The target is an ArsR/SmtB family transcription factor from Breoghania sp.

Target sequence: MVISCNPLSIEEAAQGFAAIGSQARLSVVLALVRAGRSGLSVGDIQARTGMAASTLAHHLRFLASAGLIEQEKDGRSVINRRGL

Starting antibody Fv, numbered sequentially along each chain: VH: EVQLQQSGAELVRPGSSVKISCKGSGYDFEIHFMNWVKQRPGQGLEWIGQILPIFDMINYNGKFKGKATLTADKSSSTAYMQLSSLTSEDSAVYFCASVLLSPPTGEEFWGQGTSVTVSS VL: DIVLTQSPASLTVSLGQRATISCRASESVRRRSYDEMHWYQQKPGQPPKLLIYRASNLASGIPARFSGSGSRTDFTLTINPVEADDVATYYCQQSRSDTETFGGGTKLEIK

The predicted pose of the binder on its target:
Amino acid sequence: MVISCNPLSIEEAAQGFAAIGSQARLSVVLALVRAGRSGLSVGDIQARTGMAASTLAHHLRFLASAGLIEQEKDGRSVINRRGL
Amino acid sequence: EVQLQQSGAELVRPGSSVKISCKGSGYDFEIHFMNWVKQRPGQGLEWIGQILPIFDMINYNGKFKGKATLTADKSSSTAYMQLSSLTSEDSAVYFCASVLLSPPTGEEFWGQGTSVTVSS
Amino acid sequence: DIVLTQSPASLTVSLGQRATISCRASESVRRRSYDEMHWYQQKPGQPPKLLIYRASNLASGIPARFSGSGSRTDFTLTINPVEADDVATYYCQQSRSDTETFGGGTKLEIK
């Protein structure tokens, strides 16, 4: 059932993560908000958050599937940026 | 210990298809690019394409679109490449190579190669 | 596609000497903050092995006598000193574009 047709903003998602205490996803979202539309590679996010690569990749999959971030090939890695 | 185990050599006829496999172990298969590379006898390396299972990301060399189809099974940690409409030009050794998504370590791992021989 | 031109096609050096291999890209391989140029070694009957990634970074387990330099379109692999175990074919490879490409290879032999 769809209650709303509008996608969540990244700011609204950050508030939700803070409200439920999802510290890991909040830290990823805040890093991407601070980076703006230029985005961050997986390695950039790891450096800022201290997260293990597998954990970070699964958070990024969640954020991408929710429409909160966009992803594209970045050489041997993936660049992640906030959605519009 | 990271290992990429490829399926065995194939001797096939022109016009048929073949599907070769690459099973990864000792690492988190779904979060890393799996690349496929062709090498004809006595010749250089040619990139076919890659798949990144966690993000459903697949990139092909345009020369291999329609020839190669890349898939992955996360539950068995196995990548597959199907080659269709085989000709003698497809006779080669095919390698899989796993490139880690976050490579400050500079690590990648290669399978031993699968020989495909297309013979009439 | 980005075309990678290696030179020379083959190279013969004495043990203990310096070997220098060049790779020129038809367009810049720089993506964001990194040059996406890599170097591989391949011996007959074996898969390729990563030596250098992103122009100048030594891959895990590779001895320091291998080094890479260059930027954007012009890159160099240096082996100094050359040892007997270095007899192989060397390839440059770029991952800047969606279609990755290899150079044509350089065979290293020891006289």

All structures and mutation effects here are computed predictions, not measurements.

## Round 1: VH L100 and VL R31

Problem: VH L100 grazes target R76, while VL R31 forms salt bridges with target E72 and D74. Do VH L100V and VL R31Y together improve predicted affinity?

Solution: No, predicted affinity drops sharply, and no reliable binding arrangement emerges. Tyrosine cannot replace arginine's charge pairing, a plausible cause, though either mutation could be responsible.

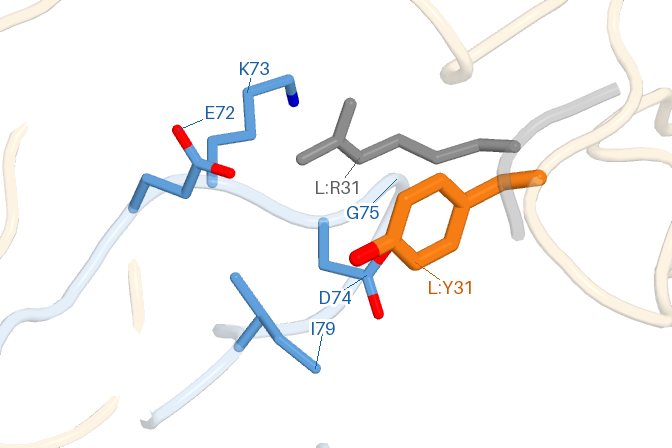
VL R31Y near target E72, K73 and D74, with the variant laid onto the earlier pose (old side chain gray, new orange, target blue). Throughout, dashed lines are the polar contacts of just the one model drawn; the discussion ignores those that don't recur across predictions.

## Round 2: VH E30 and L101

Problem: VH E30 hydrogen-bonds to target H58, and VH L101 rests against target V42, S77 and V78. Does combining VH E30S and L101W hurt predicted binding?

Solution: Yes, badly, leaving no dependable placement. Tryptophan may be too bulky here, but its effect cannot be separated from serine's.

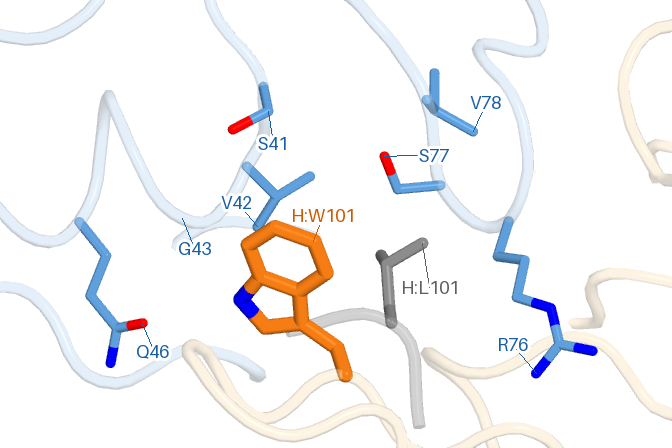
VH L101W beside target V42, S77 and V78.

## Round 3: VH L101

Problem: VH L101, in CDR-H3, also makes a backbone hydrogen bond to target S77. If VH L101E were made alone, would predicted binding suffer?

Solution: No, it actually improves, and this becomes the baseline. Glutamate keeps only the target V42 contact, and VH E30 loses its bond to target H58. The contacts do not explain the gain, though an acid may suit the neighborhood of target R76.

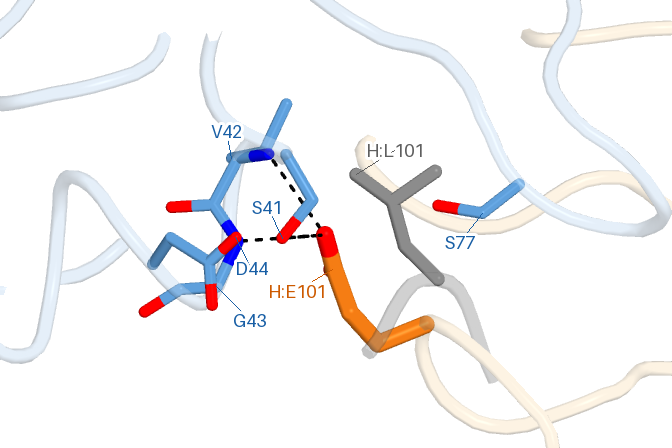
VH L101E near target V42, G43 and S77, with the old binder laid onto the new pose.

## Round 4: VH V99

Problem: VH V99 lies against target R76. Suppose VH V99G is introduced. What happens to binding?

Solution: It is predicted to weaken greatly, with no trustworthy pose. Glycine probably removes support for target R76 and loosens CDR-H3.

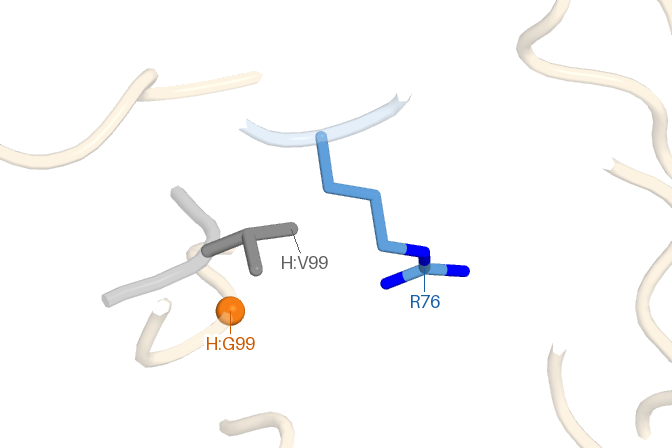
VH V99G beside target R76.

## Round 5: VH E108

Problem: VH E108 forms a salt bridge with target R76. Does VH E108S improve predicted affinity?

Solution: No, predicted affinity drops. Serine makes no lasting target contact, and VH F33 shifts from target R76 to K73. The negative charge likely helps hold that arginine in place.

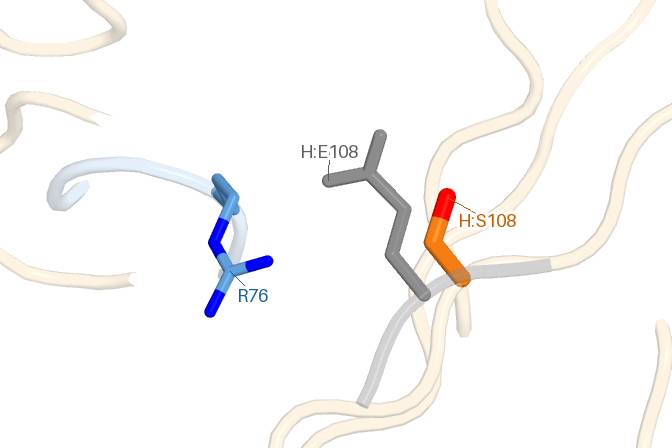
VH E108S near target R76.

## Round 6: VH F33

Problem: VH F33, in CDR-H1, presses against target R76 and S77. Does VH F33Y hurt predicted binding?

Solution: Yes, severely, and no credible complex emerges. The added hydroxyl may lack room or a bonding partner.

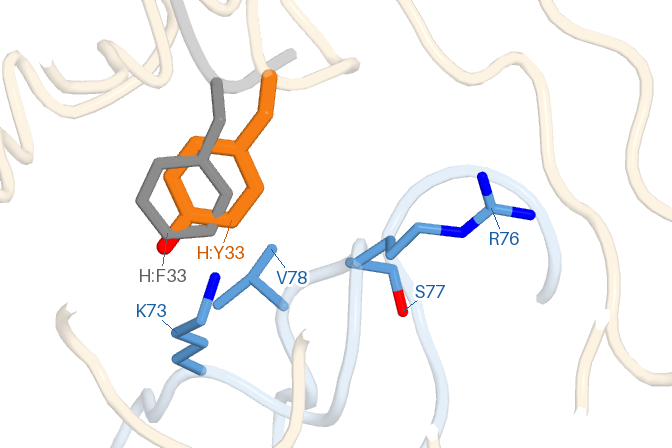
VH F33Y among target K73, R76, S77 and V78.

## Round 7: VL S97

Problem: VL S97 only brushes target K73. If VL S97G were made, would predicted binding suffer?

Solution: Yes, it suffers. Glycine keeps the same faint contact, so contacts offer no explanation. Serine may help shape CDR-L3.

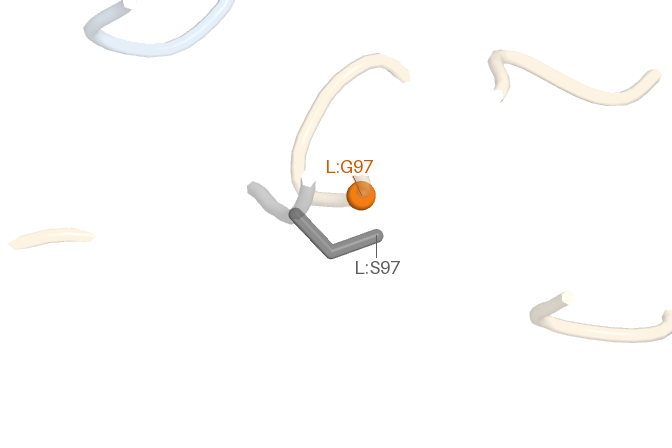
VL S97G, with no target residue close enough to draw.

## Round 8: VH F55 and VL S97

Problem: VH F55 sits against target L60 and Q71, and VL S97 skims target K73. Suppose VH F55M and VL S97V are introduced. What happens to binding?

Solution: It is expected to weaken greatly. Methionine keeps target Q71 but loses L60, while valine remains peripheral. A flexible chain may cover this patch less well than a ring, though valine could share the blame.

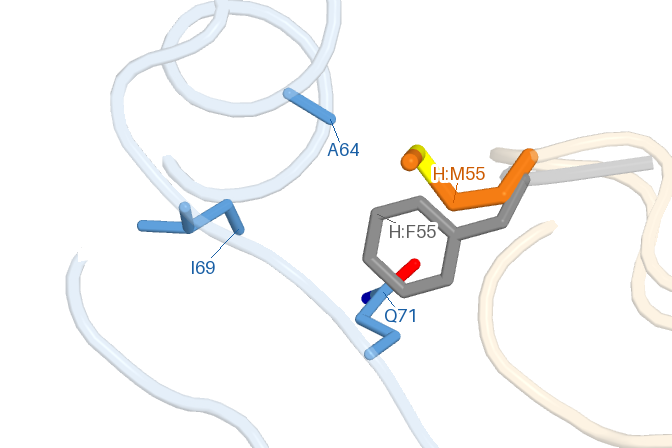
VH F55M near target A64, I69 and Q71, with the old binder laid onto the new pose.

## Round 9: VH I54

Problem: VH I54, in CDR-H2, nestles against A57 and L60 on a target helix. Does VH I54V improve predicted affinity?

Solution: No, predicted affinity falls. Valine touches target A57 and R61 but loses L60, and VH K74 approaches the similarly charged target R61. The shorter side chain probably underfills this nonpolar site.

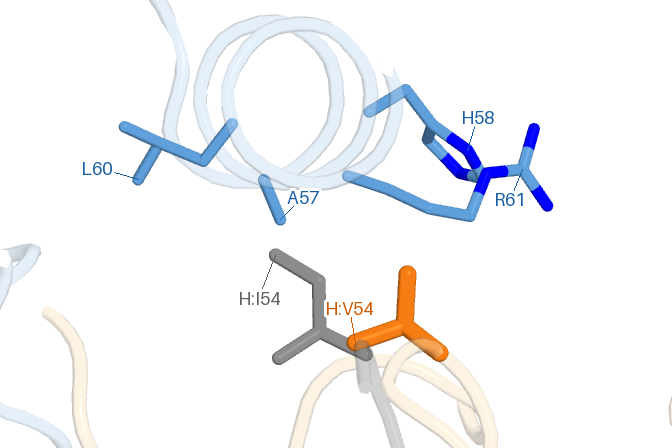
VH I54V beside target A57, L60 and R61.

## Round 10: VH E30 and P103

Problem: VH E30 now lightly touches target S54, A57 and R61, while VH P103 has no persistent contact. Does combining VH E30G and P103T hurt predicted binding?

Solution: Yes, it hurts. Neither new residue engages the target steadily, and VH F33 loses target R76. Removing an acid near target R61 could matter, as could losing proline's rigidity.

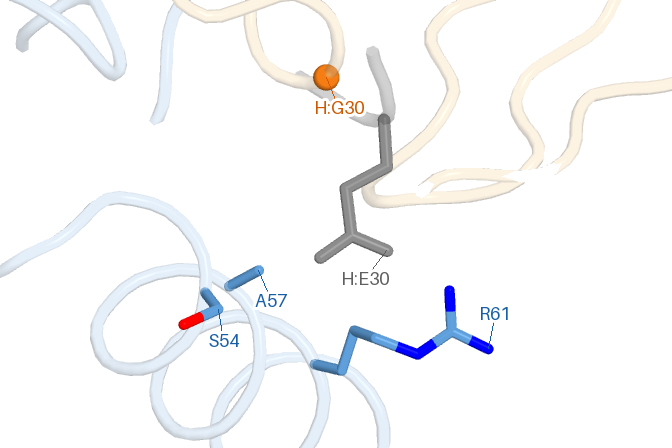
VH E30G near target S54, A57 and R61.

## Round 11: VL R31 and S95

Problem: VL R31 pairs with target E72 and D74, and VL S95 meets target G75. If VL R31N and S95N were made, would predicted binding suffer?

Solution: Yes, heavily. VL N31 offers a hydrogen bond to target D74 in place of the salt bridges, while VL N95 still meets target G75. As in round 1, lost positive charge is the likely cause, though neither round isolates it.

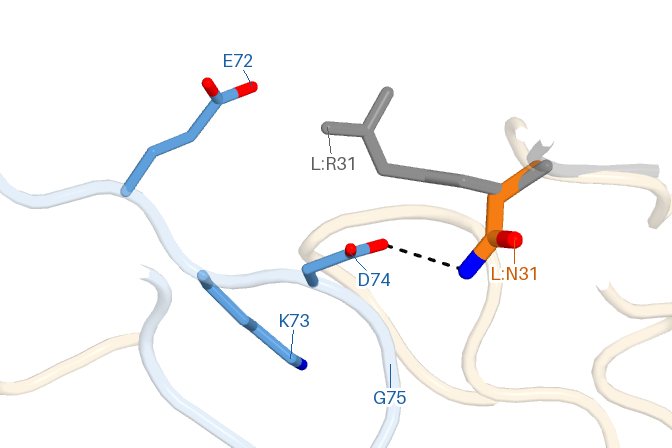
VL R31N beside target E72, K73 and D74.

## Round 12: VL Y53

Problem: The framework residue VL Y53 lies at the fringe of target R76. Suppose VL Y53K is introduced. What happens to binding?

Solution: It is predicted to weaken sharply. Lysine also only grazes target R76, and VH F33 slips off that residue. Charge repulsion may add to the cost of losing the aromatic ring.

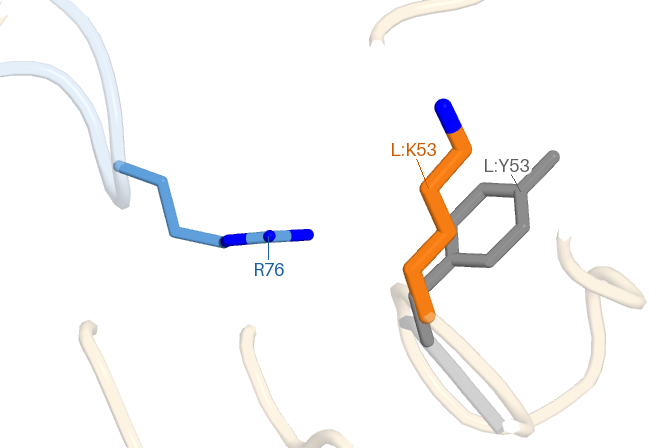
VL Y53K near target R76.

## Round 13: VH I54 and VL D98

Problem: VH I54 contacts target A57 and L60, and VL D98 brushes target K73. Do VH I54L and VL D98N together improve predicted affinity?

Solution: Yes, predicted affinity improves, and both join the baseline. Leucine keeps target A57 and L60 and adds R61. Asparagine stays marginal, and VL R32 loses a salt bridge with target D74. Leucine plausibly fits the helix better, but the credit belongs to the pair.

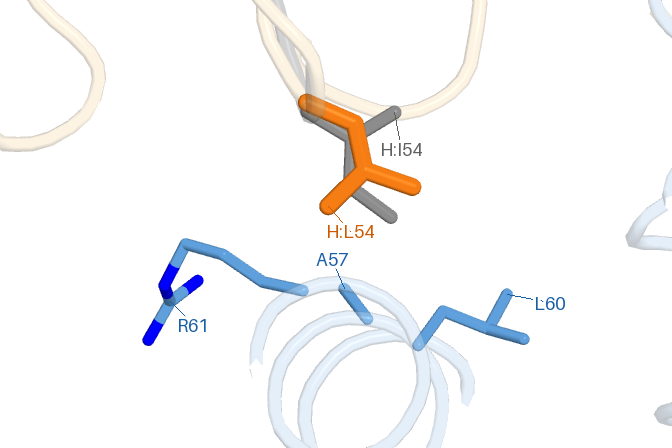
VH I54L against target A57, L60 and R61.

## Round 14: VH F55 and VL Y53

Problem: VH F55 covers target L60, A64 and Q71, while VL Y53 skirts target R76. Does combining VH F55L and VL Y53N hurt predicted binding?

Solution: Yes, it hurts, even though asparagine hydrogen-bonds to target R76. Leucine keeps target A64 and Q71 but, like methionine, loses L60. Either lost ring could account for the decline.

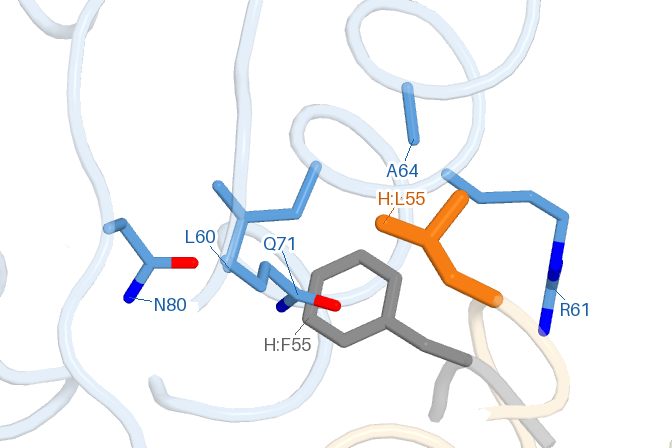
VH F55L near target L60, A64 and Q71.

## Round 15: VH L52 and F55

Problem: VH L52 leans on target V78, and VH F55 on target L60, A64 and Q71. If VH L52F and F55Y were made, would predicted binding suffer?

Solution: No, it improves, and the baseline takes both. VH F52 keeps target V78. VH Y55 retains the old ring's contacts, adds target V78 and hydrogen-bonds to target N80. VL R32 also regains its salt bridge with target D74. Fuller packing and a partnered hydroxyl probably help, though neither mutation is tested alone.

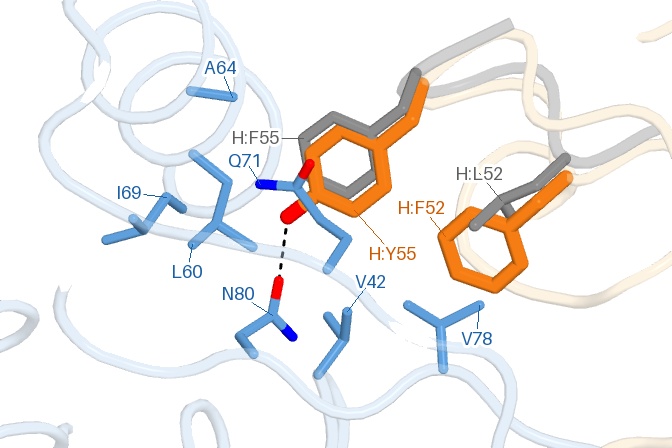
VH F55Y and L52F near target L60, A64, Q71, V78 and N80.

## Round 16: VH F33 and S102

Problem: VH F33 spans target K73, R76, S77 and V78, and VH S102 hydrogen-bonds to the backbone of target G43. Suppose VH F33D and S102G are introduced. What happens to binding?

Solution: It is expected to weaken. Aspartate only grazes target R76, glycine loses the hydrogen bond, and VH Y55 leaves target L60 and A64. Charge seems a poor substitute for the ring's broad contact, though glycine may contribute too.

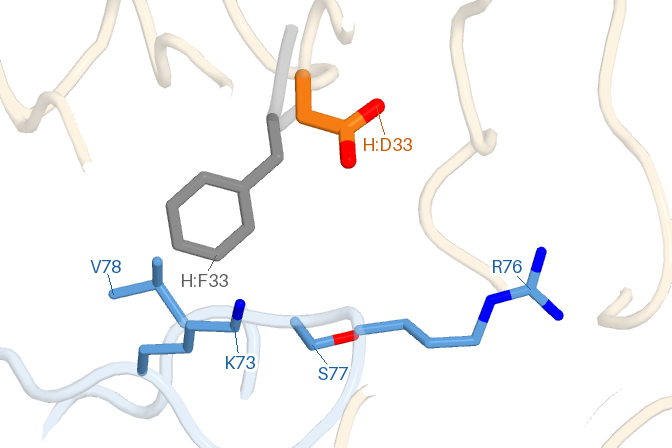
VH F33D near target K73, R76, S77 and V78.

## What the target wants

The best design comes from round 15 and carries VH L52F, I54L, F55Y and L101E with VL D98N. Its predicted binding is far better than the starting design's, and its interface is modelled with confidence.

Final sequence: VH: EVQLQQSGAELVRPGSSVKISCKGSGYDFEIHFMNWVKQRPGQGLEWIGQIFPLYDMINYNGKFKGKATLTADKSSSTAYMQLSSLTSEDSAVYFCASVLESPPTGEEFWGQGTSVTVSS VL: DIVLTQSPASLTVSLGQRATISCRASESVRRRSYDEMHWYQQKPGQPPKLLIYRASNLASGIPARFSGSGSRTDFTLTINPVEADDVATYYCQQSRSNTETFGGGTKLEIK

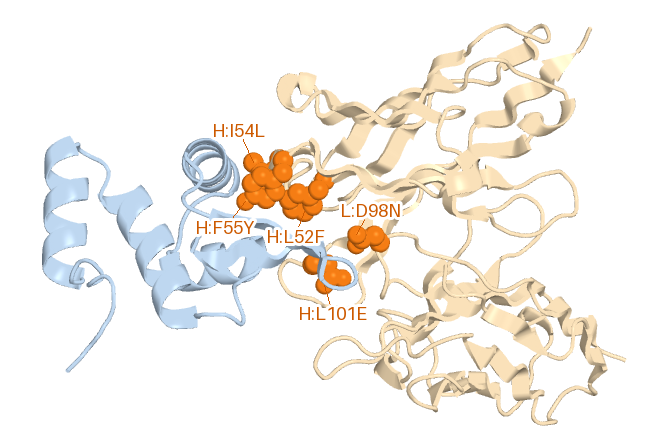
The whole final complex, with the target pale blue, the binder pale orange and side chains that differ from the start as orange spheres.

The predictions favor surrounding target R76 with acids and nonpolar surface. VH E101 and E108 both form salt bridges with it in the final model, while VH V99 and F33 lie against it. The neighboring target residues call for complementary charges: VL R31 for E72 and D74, VL R32 for D74, and VL E100 for K73.

Across target A57, L60, A64 and V78, the predictions favor ample hydrophobic side chains: phenylalanine at VH 52, leucine at VH 54, and tyrosine at VH 55, whose hydroxyl reaches target N80. Nearby, VH E30 pairs with target R61.

The predictions argue against shrinking VH 54 or 99, neutralizing VH E108, adding a hydroxyl to VH F33, or placing lysine at VL 53. With less certainty, since those mutations come in pairs, they also discourage losing the ring at VH 55 or the charge at VL 31. Even lightly contacting positions such as VL S97 deserve care.